Reading a charged helix: an antibody Fv against a pilus assembly protein

Our target is a pilus assembly protein from Hyphomicrobiales, and the site is awkward. One helix shows several acidic side chains, with basic ones and greasy patches set among them. A binder has to answer the negative charge without leaving its own acids badly placed, and still find something to pack against. The calls of stronger or weaker binding here rest on interface scores from predicted structures; neither the structures nor the outcomes are measured.

The target sequence: MRNATITAFARSTHGTSAVEFALLSPLYFLLMAGMAAYGLYLGTSHSLQQVAADAARAAIAGLSADERHEIALDYVAANAGTYPLIEAEHLTVGARDGEAGRFVVSLDYDARSLPIWNLFDGLPLPQVTIVRRAAIRIGGF

The binder is an antibody Fv, with heavy chain HC and light chain LC, each numbered sequentially. The starting design: VH: EVQLVESGGGLVQPGRSLKLSCLASGSTFSIYSMKWIRQAPGKGLEWVASISRDGELIYYADTVKGRFTISRDNARNTLYLQMTSLRSEDTALYYCAANKRLPGGFGLQFWGPGTVVTVSS VL: EIVLTQSPTTMAASPGEKVTLNCLASSSVRTVTWYQQKSGASPKLWIYGTSNLASGVPNRFSGSGSGTSYSLAISSMEAEDVATYYCLHEGDDGGLTFGAGTKLELK

Here is the predicted structure of the unmutated complex.
């Protein structure tokens, strides 16, 4: 009687732990997969911001709007593929003088290849096109 | 190295239209920003219009703004200047020129021989 | 609007003579570019970025200047240097301004 009770309790405790693991494991894997997918999206966004900022800094050497435009386009074409998580063929570059004596680099990145879109329907997903801008003051003091 | 040849010049009456072309050969046209420069007979050089290599930045001299349109077709290696409402003051030799990035700056390294536009009644 | 004033309008020099052509800007500019044009020919890029010689330009040529005052100098005039020289400025607004040119002749 004592050994049967201990065995039944041990099996019941073991069975409860197995049910808890079975219920929690899919949720845990979903959270981990979601965190990884969002992390790649955020990492791609961060790399885009760095490309835009670096292109804007390089373009400061330009003495005219046309020269700054040329330098920024050259920078992105030569360097964007060296940044983490960036595929240069998915990138569209805009670079022009903006208001208040600033030069603006705008990058539009088609992020459809990222795994975040293959998660679950109904999740709050970010936009498929990642847009990042960097501005820098032209010349002056 | 790129070679440029302008065409489409001729004699036209004031108020009429004319379209100039500049055909590029020798190297990739799409890596150059392009400019139209004109020179009236016996006079100096005058800038007319500029276009960036991707066509996104376009600039005009005040004397032609609203009348002239610069465009490019990188697939056909051709630069265009559509001229409308032509005036006698537009009479000149029209050059196309390619802006090259050089060590320490930029410059119009490549020029065509020019095409003559005469606007006369 | 920047205006470039070139002086003198016409200049003659003997072979071996030092020549200086001036380009005065109406306000401060960062750099000036120089073009050489021989009679009946297209202009050639001569000096860019104020002081950089374009490809094929003889070492007797030099460019200098800052602010509003720029110059092109020839240390020793040669017959092949006979041409009209234009200075150019490209503004931040993308507009280009040429000077009226200085015609250099052989004395």
């Amino acid at each position: 009687m004592r050994n049967a009770t201990i065995t039944a309790f041990a099996r019941s405790t073991h069975g409860t732990s197995a049910v808890e693991f079975a219920l929690l494991s899919p949720l845990y894997f979903l959270l981990m997969a979601g965190m990884a997918a969002y992390g790649l999206y955020l990492g791609t966004s961060h790399s885009l911001q760095q490309v835009a900022a670096d292109a804007a800094r390089a373009a400061i050497a330009g003495l005219s709007a046309d020269e700054r435009h040329e330098i920024a386009l050259d920078y992105v074409a030569a360097n964007a593929g060296t940044y983490p998580l960036i595929e240069a063929e998915h990138l569209t570059v805009g670079a022009r003088d903006g208001e208040a004596g600033r030069f603006v680099v705008s990058l539009d990145y088609d992020a459809r290849s990222l795994p975040i879109w293959n998660l679950f329907d109904g999740l709050p997903l970010p936009q498929v096109t990642i847009v990042r801008r960097a501005a820098i003051r032209i010349g002056g003091f | 190295e790129v070679q440029l040849v302008e065409s489409g010049g001729g004699l036209v009456q004031p108020g009429r239209s004319l379209k100039l072309s500049c055909l590029a050969s020798g190297s990739t046209f799409s890596i150059y920003s392009m400019k139209w420069i004109r020179q009236a007979p016996g006079k100096g050089l005058e800038w007319v219009a500029s276009i960036s290599r991707d066509g996104e930045l376009i600039y005009y001299a005040d004397t032609v703004k609203g009348r002239f349109t610069i465009s490019r077709d990188n697939a056909r290696n051709t630069l265009y200047l559509q001229m409308t409402s032509l005036r006698s003051e537009d009479t000149a030799l029209y050059y196309c020129a390619a802006n090259k990035r050089l060590p320490g700056g930029f410059g119009l390294q490549f020029w065509g021989p020019g095409t003559v536009v005469t606007v006369s009644s | 609007e920047i205006v470039l004033t070139q002086s003198p309008t016409t200049m003659a020099a003997s072979p071996g003579e030092k020549v200086t052509l001036n380009c005065l800007a109406s306000s401060s500019v960062r750099t000036v570019t120089w073009y050489q044009q021989k009679s009946g020919a297209s202009p050639k890029l001569w000096i860019y970025g104020t002081s950089n010689l374009a490809s094929g330009v003889p070492n007797r040529f030099s460019g200098s200047g800052s602010g509003t005052s720029y110059s092109l100098a020839i240390s020793s005039m040669e017959a092949e240097d006979v041409a009209t020289y234009y200075c150019l400025h490209e503004g931040d607004d993308g507009g280009l301004t040429f000077g009226a040119g200085t015609k250099l002749e052989l004395k």

On the target, the helix offers D66, E67, E70 and D74 as acids, R68 and H69 as basic or polar partners, and I71 and L73 as greasy ones. L63 and S64 lie in the loop before it, and R96 sits on a nearby strand. Each step edits the parent sequence, meaning the best design so far.

The first step makes two edits in CDR-H2, HC D54I and HC Y59I. It seems that the pair, placed in the parent sequence, is unfavorable to predicted binding, so the parent stays. D54 hydrogen-bonds to target H69, while Y59 only grazes target A65 and D66. The variant gives no pose we can trust, so its new contacts can't be read. Isoleucine cannot make the side-chain hydrogen bond that aspartate can, which may be part of the cost.

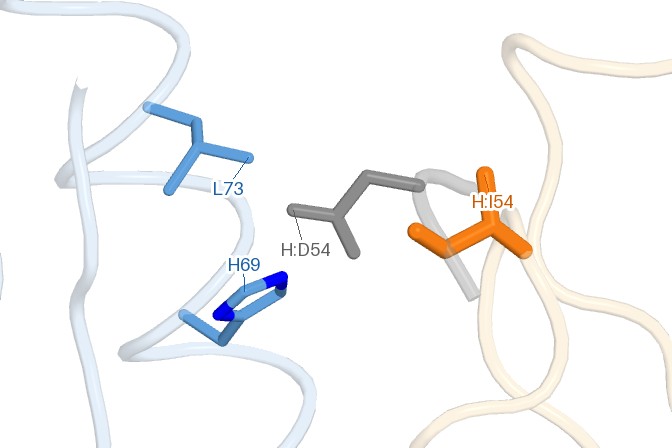
Close-up of HC D54I, old side chain gray, new one orange, with target residues H69 and L73 in blue. Here and below, any dashes link polar atoms that lie close in one sampled model; the discussion ignores those that don't recur across predictions.

The next step pairs HC S52T in CDR-H2 with LC R30L in CDR-L1. After these edits, the predicted affinity for the target is much lower, and the parent sequence is kept. S52 makes only slight contact with target D66 and H69; R30 lies against target L63. Leucine could in principle pack there too, so the old contacts don't explain so large a drop, and the variant's own pose is too uncertain to help.

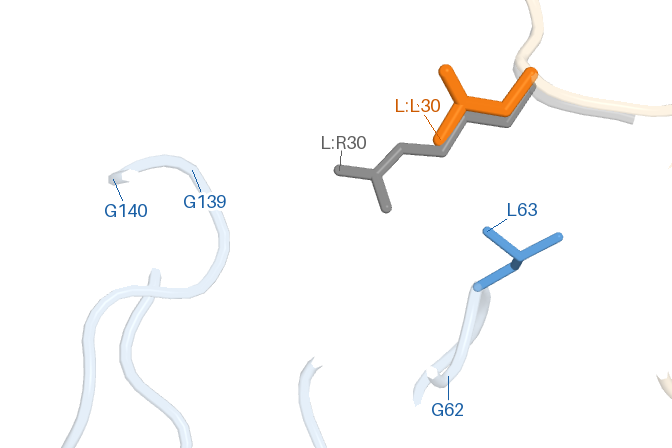
Close-up of LC R30L with target residues L63, G62, G139 and G140.

Now HC S33A in CDR-H1 comes with HC E56L in CDR-H2. The pair vs. the parent sequence, in predicted binding: advantage to the parent, which carries on. S33 hydrogen-bonds to target D66, and E56 lightly meets target H69 and R96. Alanine has no hydroxyl to offer D66, a likely contributor, though the model settles on no reliable arrangement for the variant.

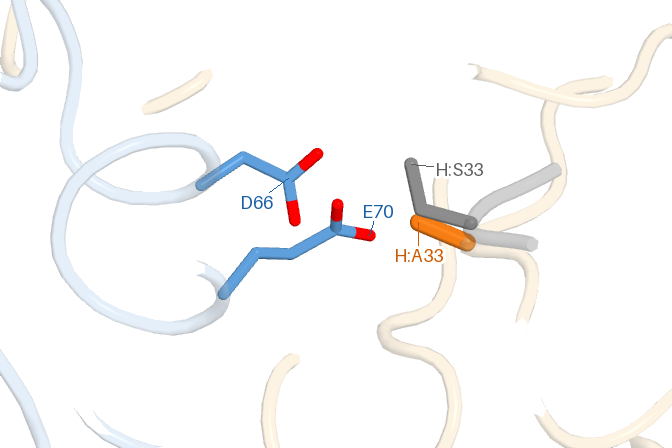
Close-up of HC S33A with target residues D66 and E70.

This step joins HC N99K in CDR-H3 to LC D92N in CDR-L3. All told, the double variant is predicted to bind the target more strongly, and it becomes the parent sequence. N99 had only a glancing contact with target D66; K99 forms salt bridges with D66 and E67. D92 had a salt bridge with target R68; N92 replaces it with hydrogen bonds to R68 and keeps the backbone pairing with target A65. A positive side chain facing two acids is a plausible source of the gain, but the edits aren't separated.

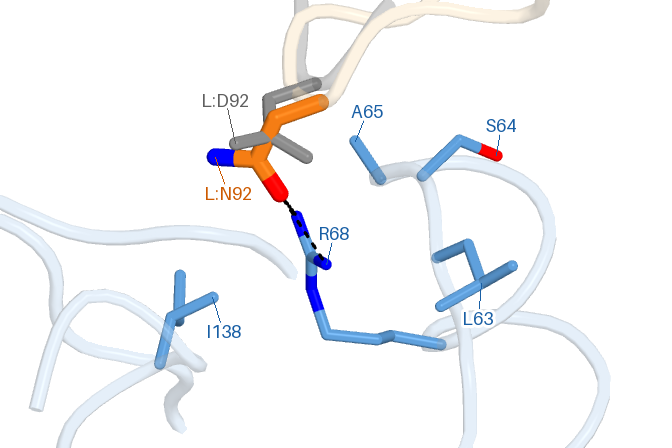
Close-up of LC D92N with target residues L63, S64, A65, R68 and I138.

The same two positions change again, as HC K99R and LC N92D. Following these edits, the binder is expected to bind the target less tightly, so K99 and N92 remain. R99 still makes salt bridges, now with target D66 and E70 instead of D66 and E67. D92 restores the salt bridge with target R68 and holds the backbone pairing with A65. On paper the charges still match, and the contacts don't explain the loss.

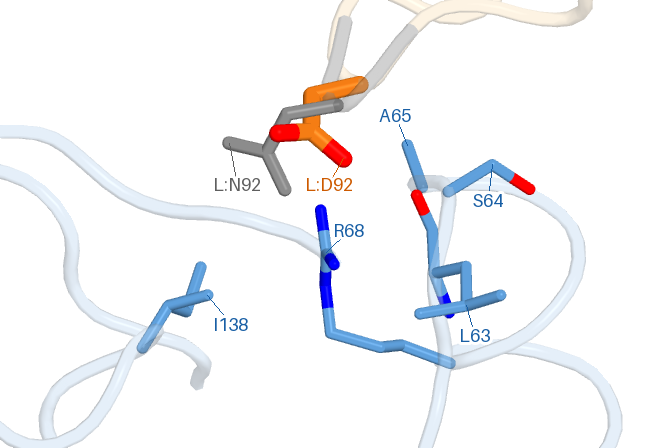
Close-up of LC N92D with target residues L63, S64, A65, R68 and I138.

The next edits are HC L57S in CDR-H2 and HC R101K in CDR-H3. It seems that, placed in the parent sequence, they are strongly unfavorable to predicted binding; the parent is unchanged. L57 packs against target H69 and R96, while R101 packs on target I71 and forms a salt bridge with D74. Lysine keeps the positive charge, but serine is small and polar where leucine gave greasy bulk, which may matter here. The variant's pose is not dependable.

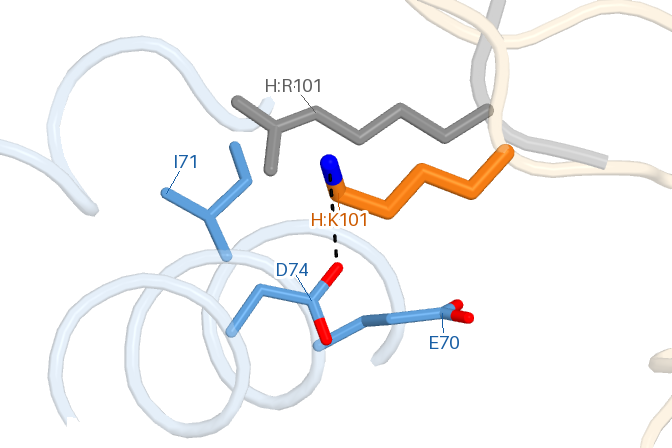
Close-up of HC R101K with target residues E70, I71 and D74.

Two CDR-H2 edits follow, HC S52L and HC L57G. After them, the predicted affinity is lower, and the parent sequence holds. L52 does gain packing on target D66 and H69, but G57 has no lasting contact where L57 covered H69 and R96. K99 adds a hydrogen bond to target S64 and packing on D66, while D54 loses its packing on H69 and N92 its backbone pairing with A65. Glycine has no side chain to cover that surface, so the new leucine probably doesn't make up the difference.

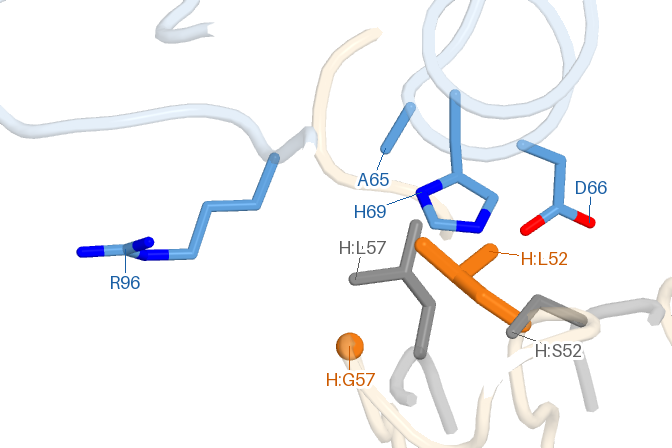
Close-up of HC S52L and HC L57G with target residues A65, D66, H69 and R96.

HC F106R in CDR-H3 is next, with LC R30F in CDR-L1. The pair vs. the parent sequence, in predicted binding: a large advantage to the parent, which stays. F106 packs on target E67, E70 and I71, and R30 on L63. An arginine at 106 might be expected to welcome the two acids, yet it gives up the aromatic ring, perhaps the greater loss. No trustworthy pose emerges to show where either new side chain goes.

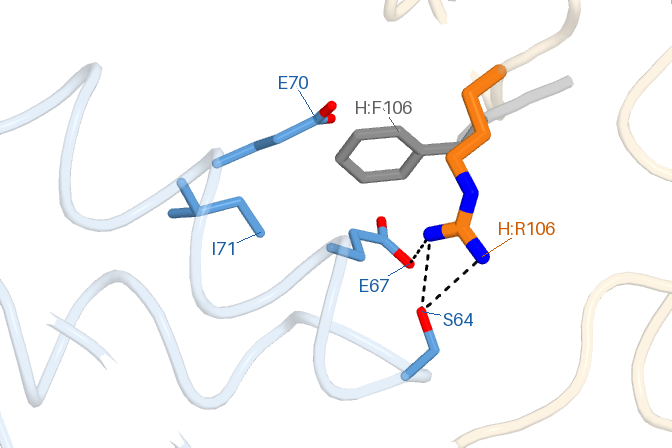
Close-up of HC F106R with target residues S64, E67, E70 and I71.

Here HC K99R returns, this time beside LC E90Y in CDR-L3. All told, the variant is predicted to bind the target more weakly, and the parent sequence goes on. R99 makes salt bridges with target D66 and E70, and its side chain hydrogen-bonds to D66's backbone. Y90 only skims target L63, S64 and E67, whereas E90 hydrogen-bonds to S64 despite sitting near the acids D66 and E67. S33 also loses its hydrogen bond to D66, and R53 its packing on L73. Losing these polar contacts may outweigh any relief from like charge.

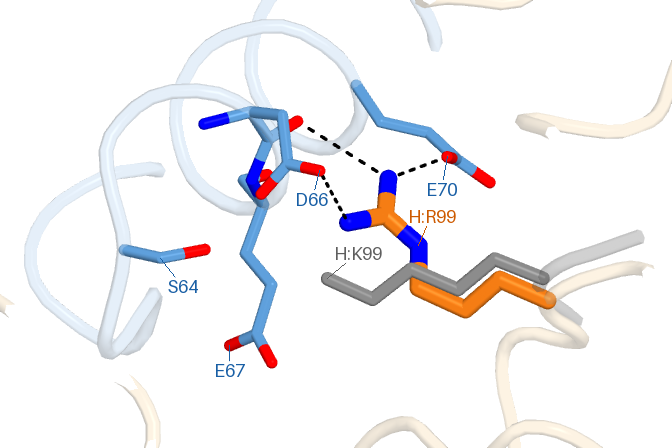
Close-up of HC K99R with target residues S64, D66, E67 and E70.

LC E90Y stays in play, now with HC D54L in CDR-H2. Following these edits, the binder is expected to bind the target far less tightly, so both old residues are retained. D54 hydrogen-bonds to target H69 and packs on it, while E90 holds S64. Leucine cannot replace the first hydrogen bond, a reasonable part of the explanation, but the variant's pose is too doubtful to inspect.

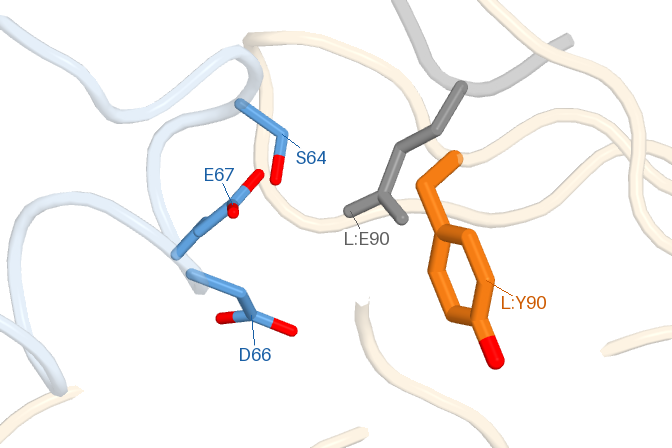
Close-up of LC E90Y with target residues S64, D66 and E67.

Then come HC R53S in CDR-H2 and LC G91A in CDR-L3. It seems that the pair, placed in the parent sequence, is favorable to predicted binding, and it is carried forward. R53 had salt bridges with target E70 and D74 and packed on L73. S53 gives those up, but hydrogen-bonds to E70 through both its backbone and its side chain. S33 now packs on E70 and D54 on L73, while N92 loses its backbone hydrogen bond to R68. Residue 91 has only slight target contact before and after. A short polar residue may simply suit this spot near E70.

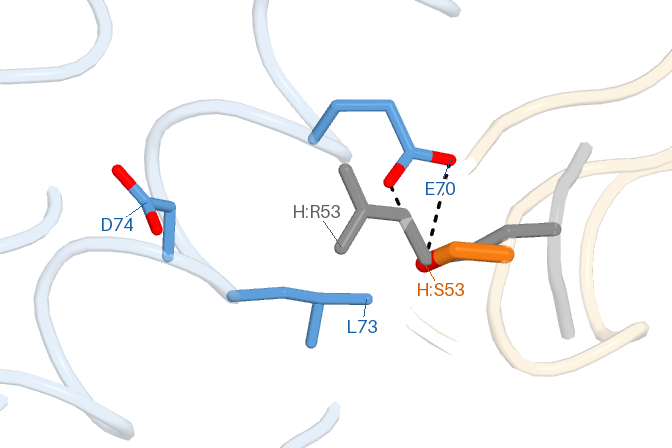
Close-up of HC R53S with target residues E70, L73 and D74.

HC S33N in CDR-H1 is tried with HC F106K in CDR-H3. After these edits, the predicted affinity is much lower, and the parent sequence remains. The binder shifts on the target. N33 packs on target D66 and hydrogen-bonds to E70, but K106 finds no stable contact where F106 packed on E67, E70 and I71. L102 picks up some of that surface, while S53 loses its hydrogen bonds to E70. Lysine's charge doesn't seem to stand in for the aromatic ring.

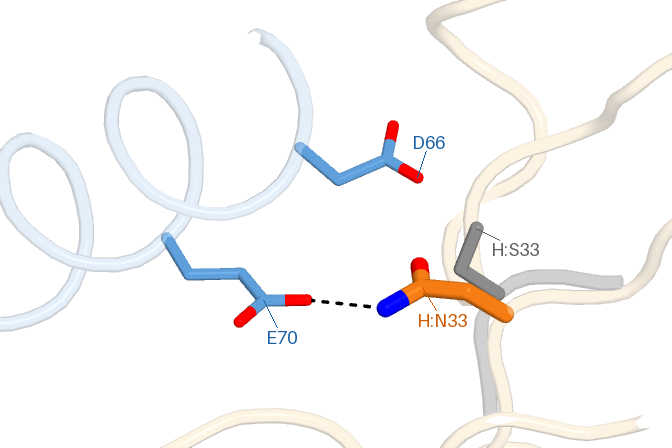
Close-up of HC S33N with target residues D66 and E70, the old binder laid onto the new pose.

A gentler change at the same CDR-H3 position, HC F106Y, arrives with HC L57F in CDR-H2. The pair vs. the parent sequence, in predicted binding: a large advantage to the parent, which is kept. Tyrosine keeps the ring and adds a hydroxyl; phenylalanine at 57 is bulkier than leucine beside target H69 and R96. Either could disturb a close fit, but the uncertain pose can't tell us which does.

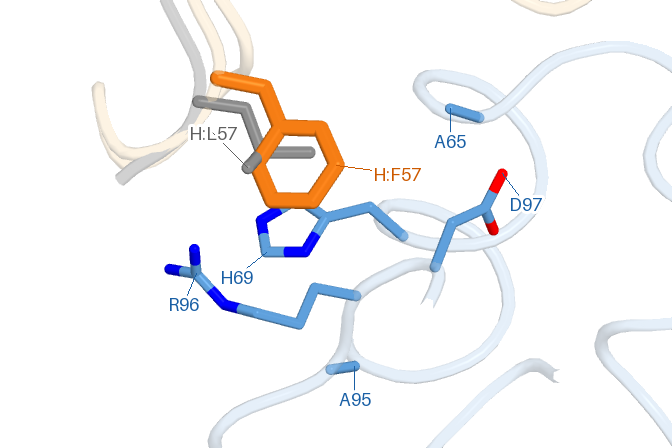
Close-up of HC L57F with target residues H69, R96, A65, A95 and D97.

Next, HC K99D and LC N92D. All told, this variant is predicted to bind the target much more weakly, and K99 and N92 stay. K99 has salt bridges with target D66 and E67; N92 pairs with A65 through the backbone, hydrogen-bonds to R68 and packs on F141. An aspartate at 99 would put negative charge near two acids, so repulsion is a likely factor, although the variant's pose is unreliable.

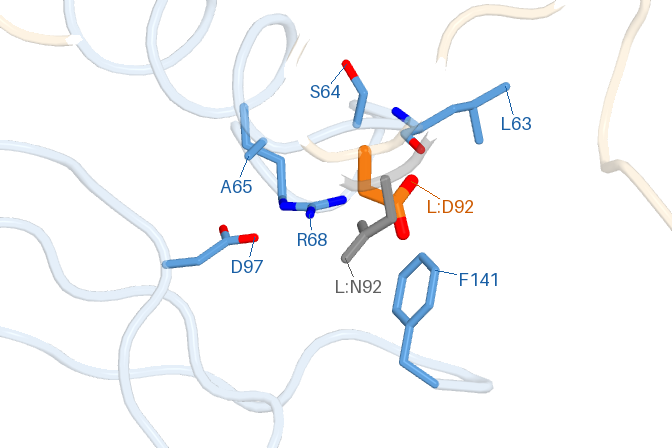
Close-up of LC N92D with target residues L63, S64, A65, R68, D97 and F141, the variant laid onto the earlier design's pose.

Back in CDR-H2, the edits are HC E56A and HC Y59W. Following them, the binder is expected to bind the target more tightly, and the pair joins the parent sequence. A56 keeps the same light contact with target H69 and R96 that E56 had. W59 now packs on target A65 and D66, which Y59 only brushed, and N92 regains its backbone hydrogen bond to R68. The larger aromatic surface of tryptophan is a fair guess at the reason.

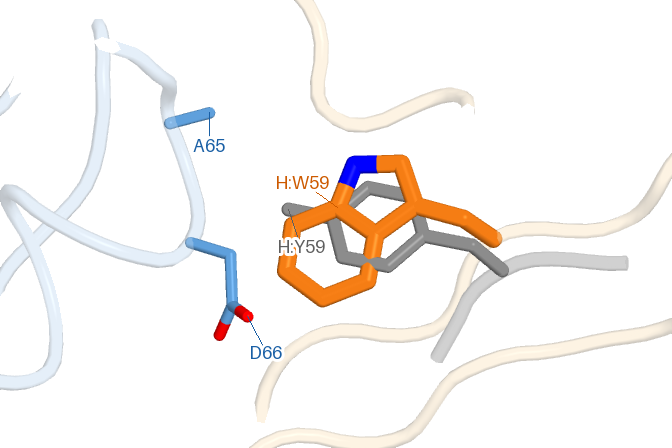
Close-up of HC Y59W with target residues A65 and D66.

HC G107A in CDR-H3 goes in with LC A91G in CDR-L3. It seems that the pair, placed in the parent sequence, is inconsequential for predicted binding, so the parent is left alone. Residue 107 has no steady target contact either way, and residue 91 stays at the edge of target L63 and S64. F106 adds packing on E70, with no clear benefit.

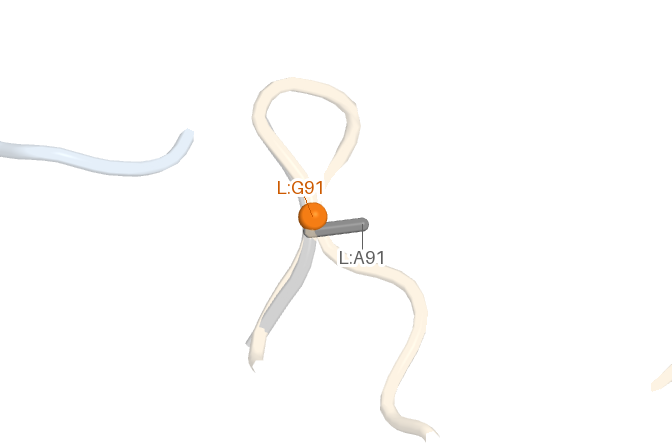
Close-up of LC A91G, with no target residue close enough to be drawn.

The best design overall is therefore the one that gained HC E56A and HC Y59W, on top of HC N99K, LC D92N, HC R53S and LC G91A. It is predicted to bind far better than the starting design, and its modelled interface is a confident one.

The final design: VH: EVQLVESGGGLVQPGRSLKLSCLASGSTFSIYSMKWIRQAPGKGLEWVASISSDGALIWYADTVKGRFTISRDNARNTLYLQMTSLRSEDTALYYCAAKKRLPGGFGLQFWGPGTVVTVSS VL: EIVLTQSPTTMAASPGEKVTLNCLASSSVRTVTWYQQKSGASPKLWIYGTSNLASGVPNRFSGSGSGTSYSLAISSMEAEDVATYYCLHEANDGGLTFGAGTKLELK

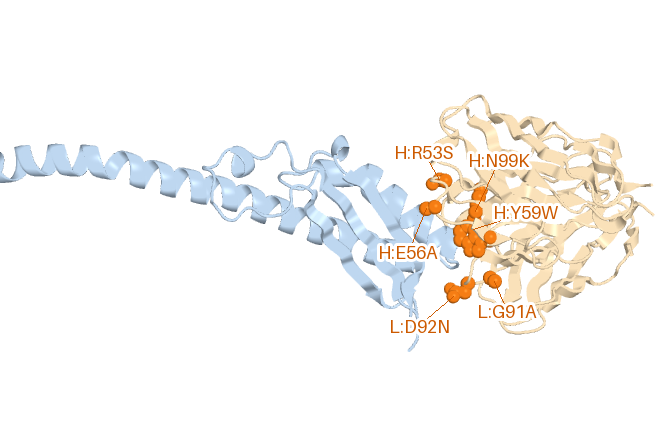
The whole final complex, target pale blue and binder pale orange, with the side chains that differ from the start as orange spheres.

So what does this target want? Every step changes two residues, so these lessons are leanings. Against the acids D66 and E67, the predictions favor lysine at HC 99; arginine loses in both its pairings, and aspartate does badly. They favor a greasy center: phenylalanine at HC 106, where arginine, lysine and tyrosine all come with large losses, and leucine at HC 57, where serine, glycine and phenylalanine all lose. They favor tryptophan at HC 59, packed on A65 and D66.

Around that center, they favor small or polar residues that hydrogen-bond: serine at HC 33 and HC 53, aspartate at HC 54 facing H69, glutamate at LC 90 holding S64, and asparagine at LC 92 reaching A65 and R68. Keeping arginine at HC 101, near I71 and D74, and at LC 30, near L63, also looks prudent. LC 91 and HC 107 seem tolerant of glycine or alanine. What to avoid is trading the central ring for charge, putting an acid at HC 99, or replacing the hydrogen-bonding residue at HC 54 with a greasy one. More positive charge is not always better here: the step that removes arginine at HC 53 is predicted to help.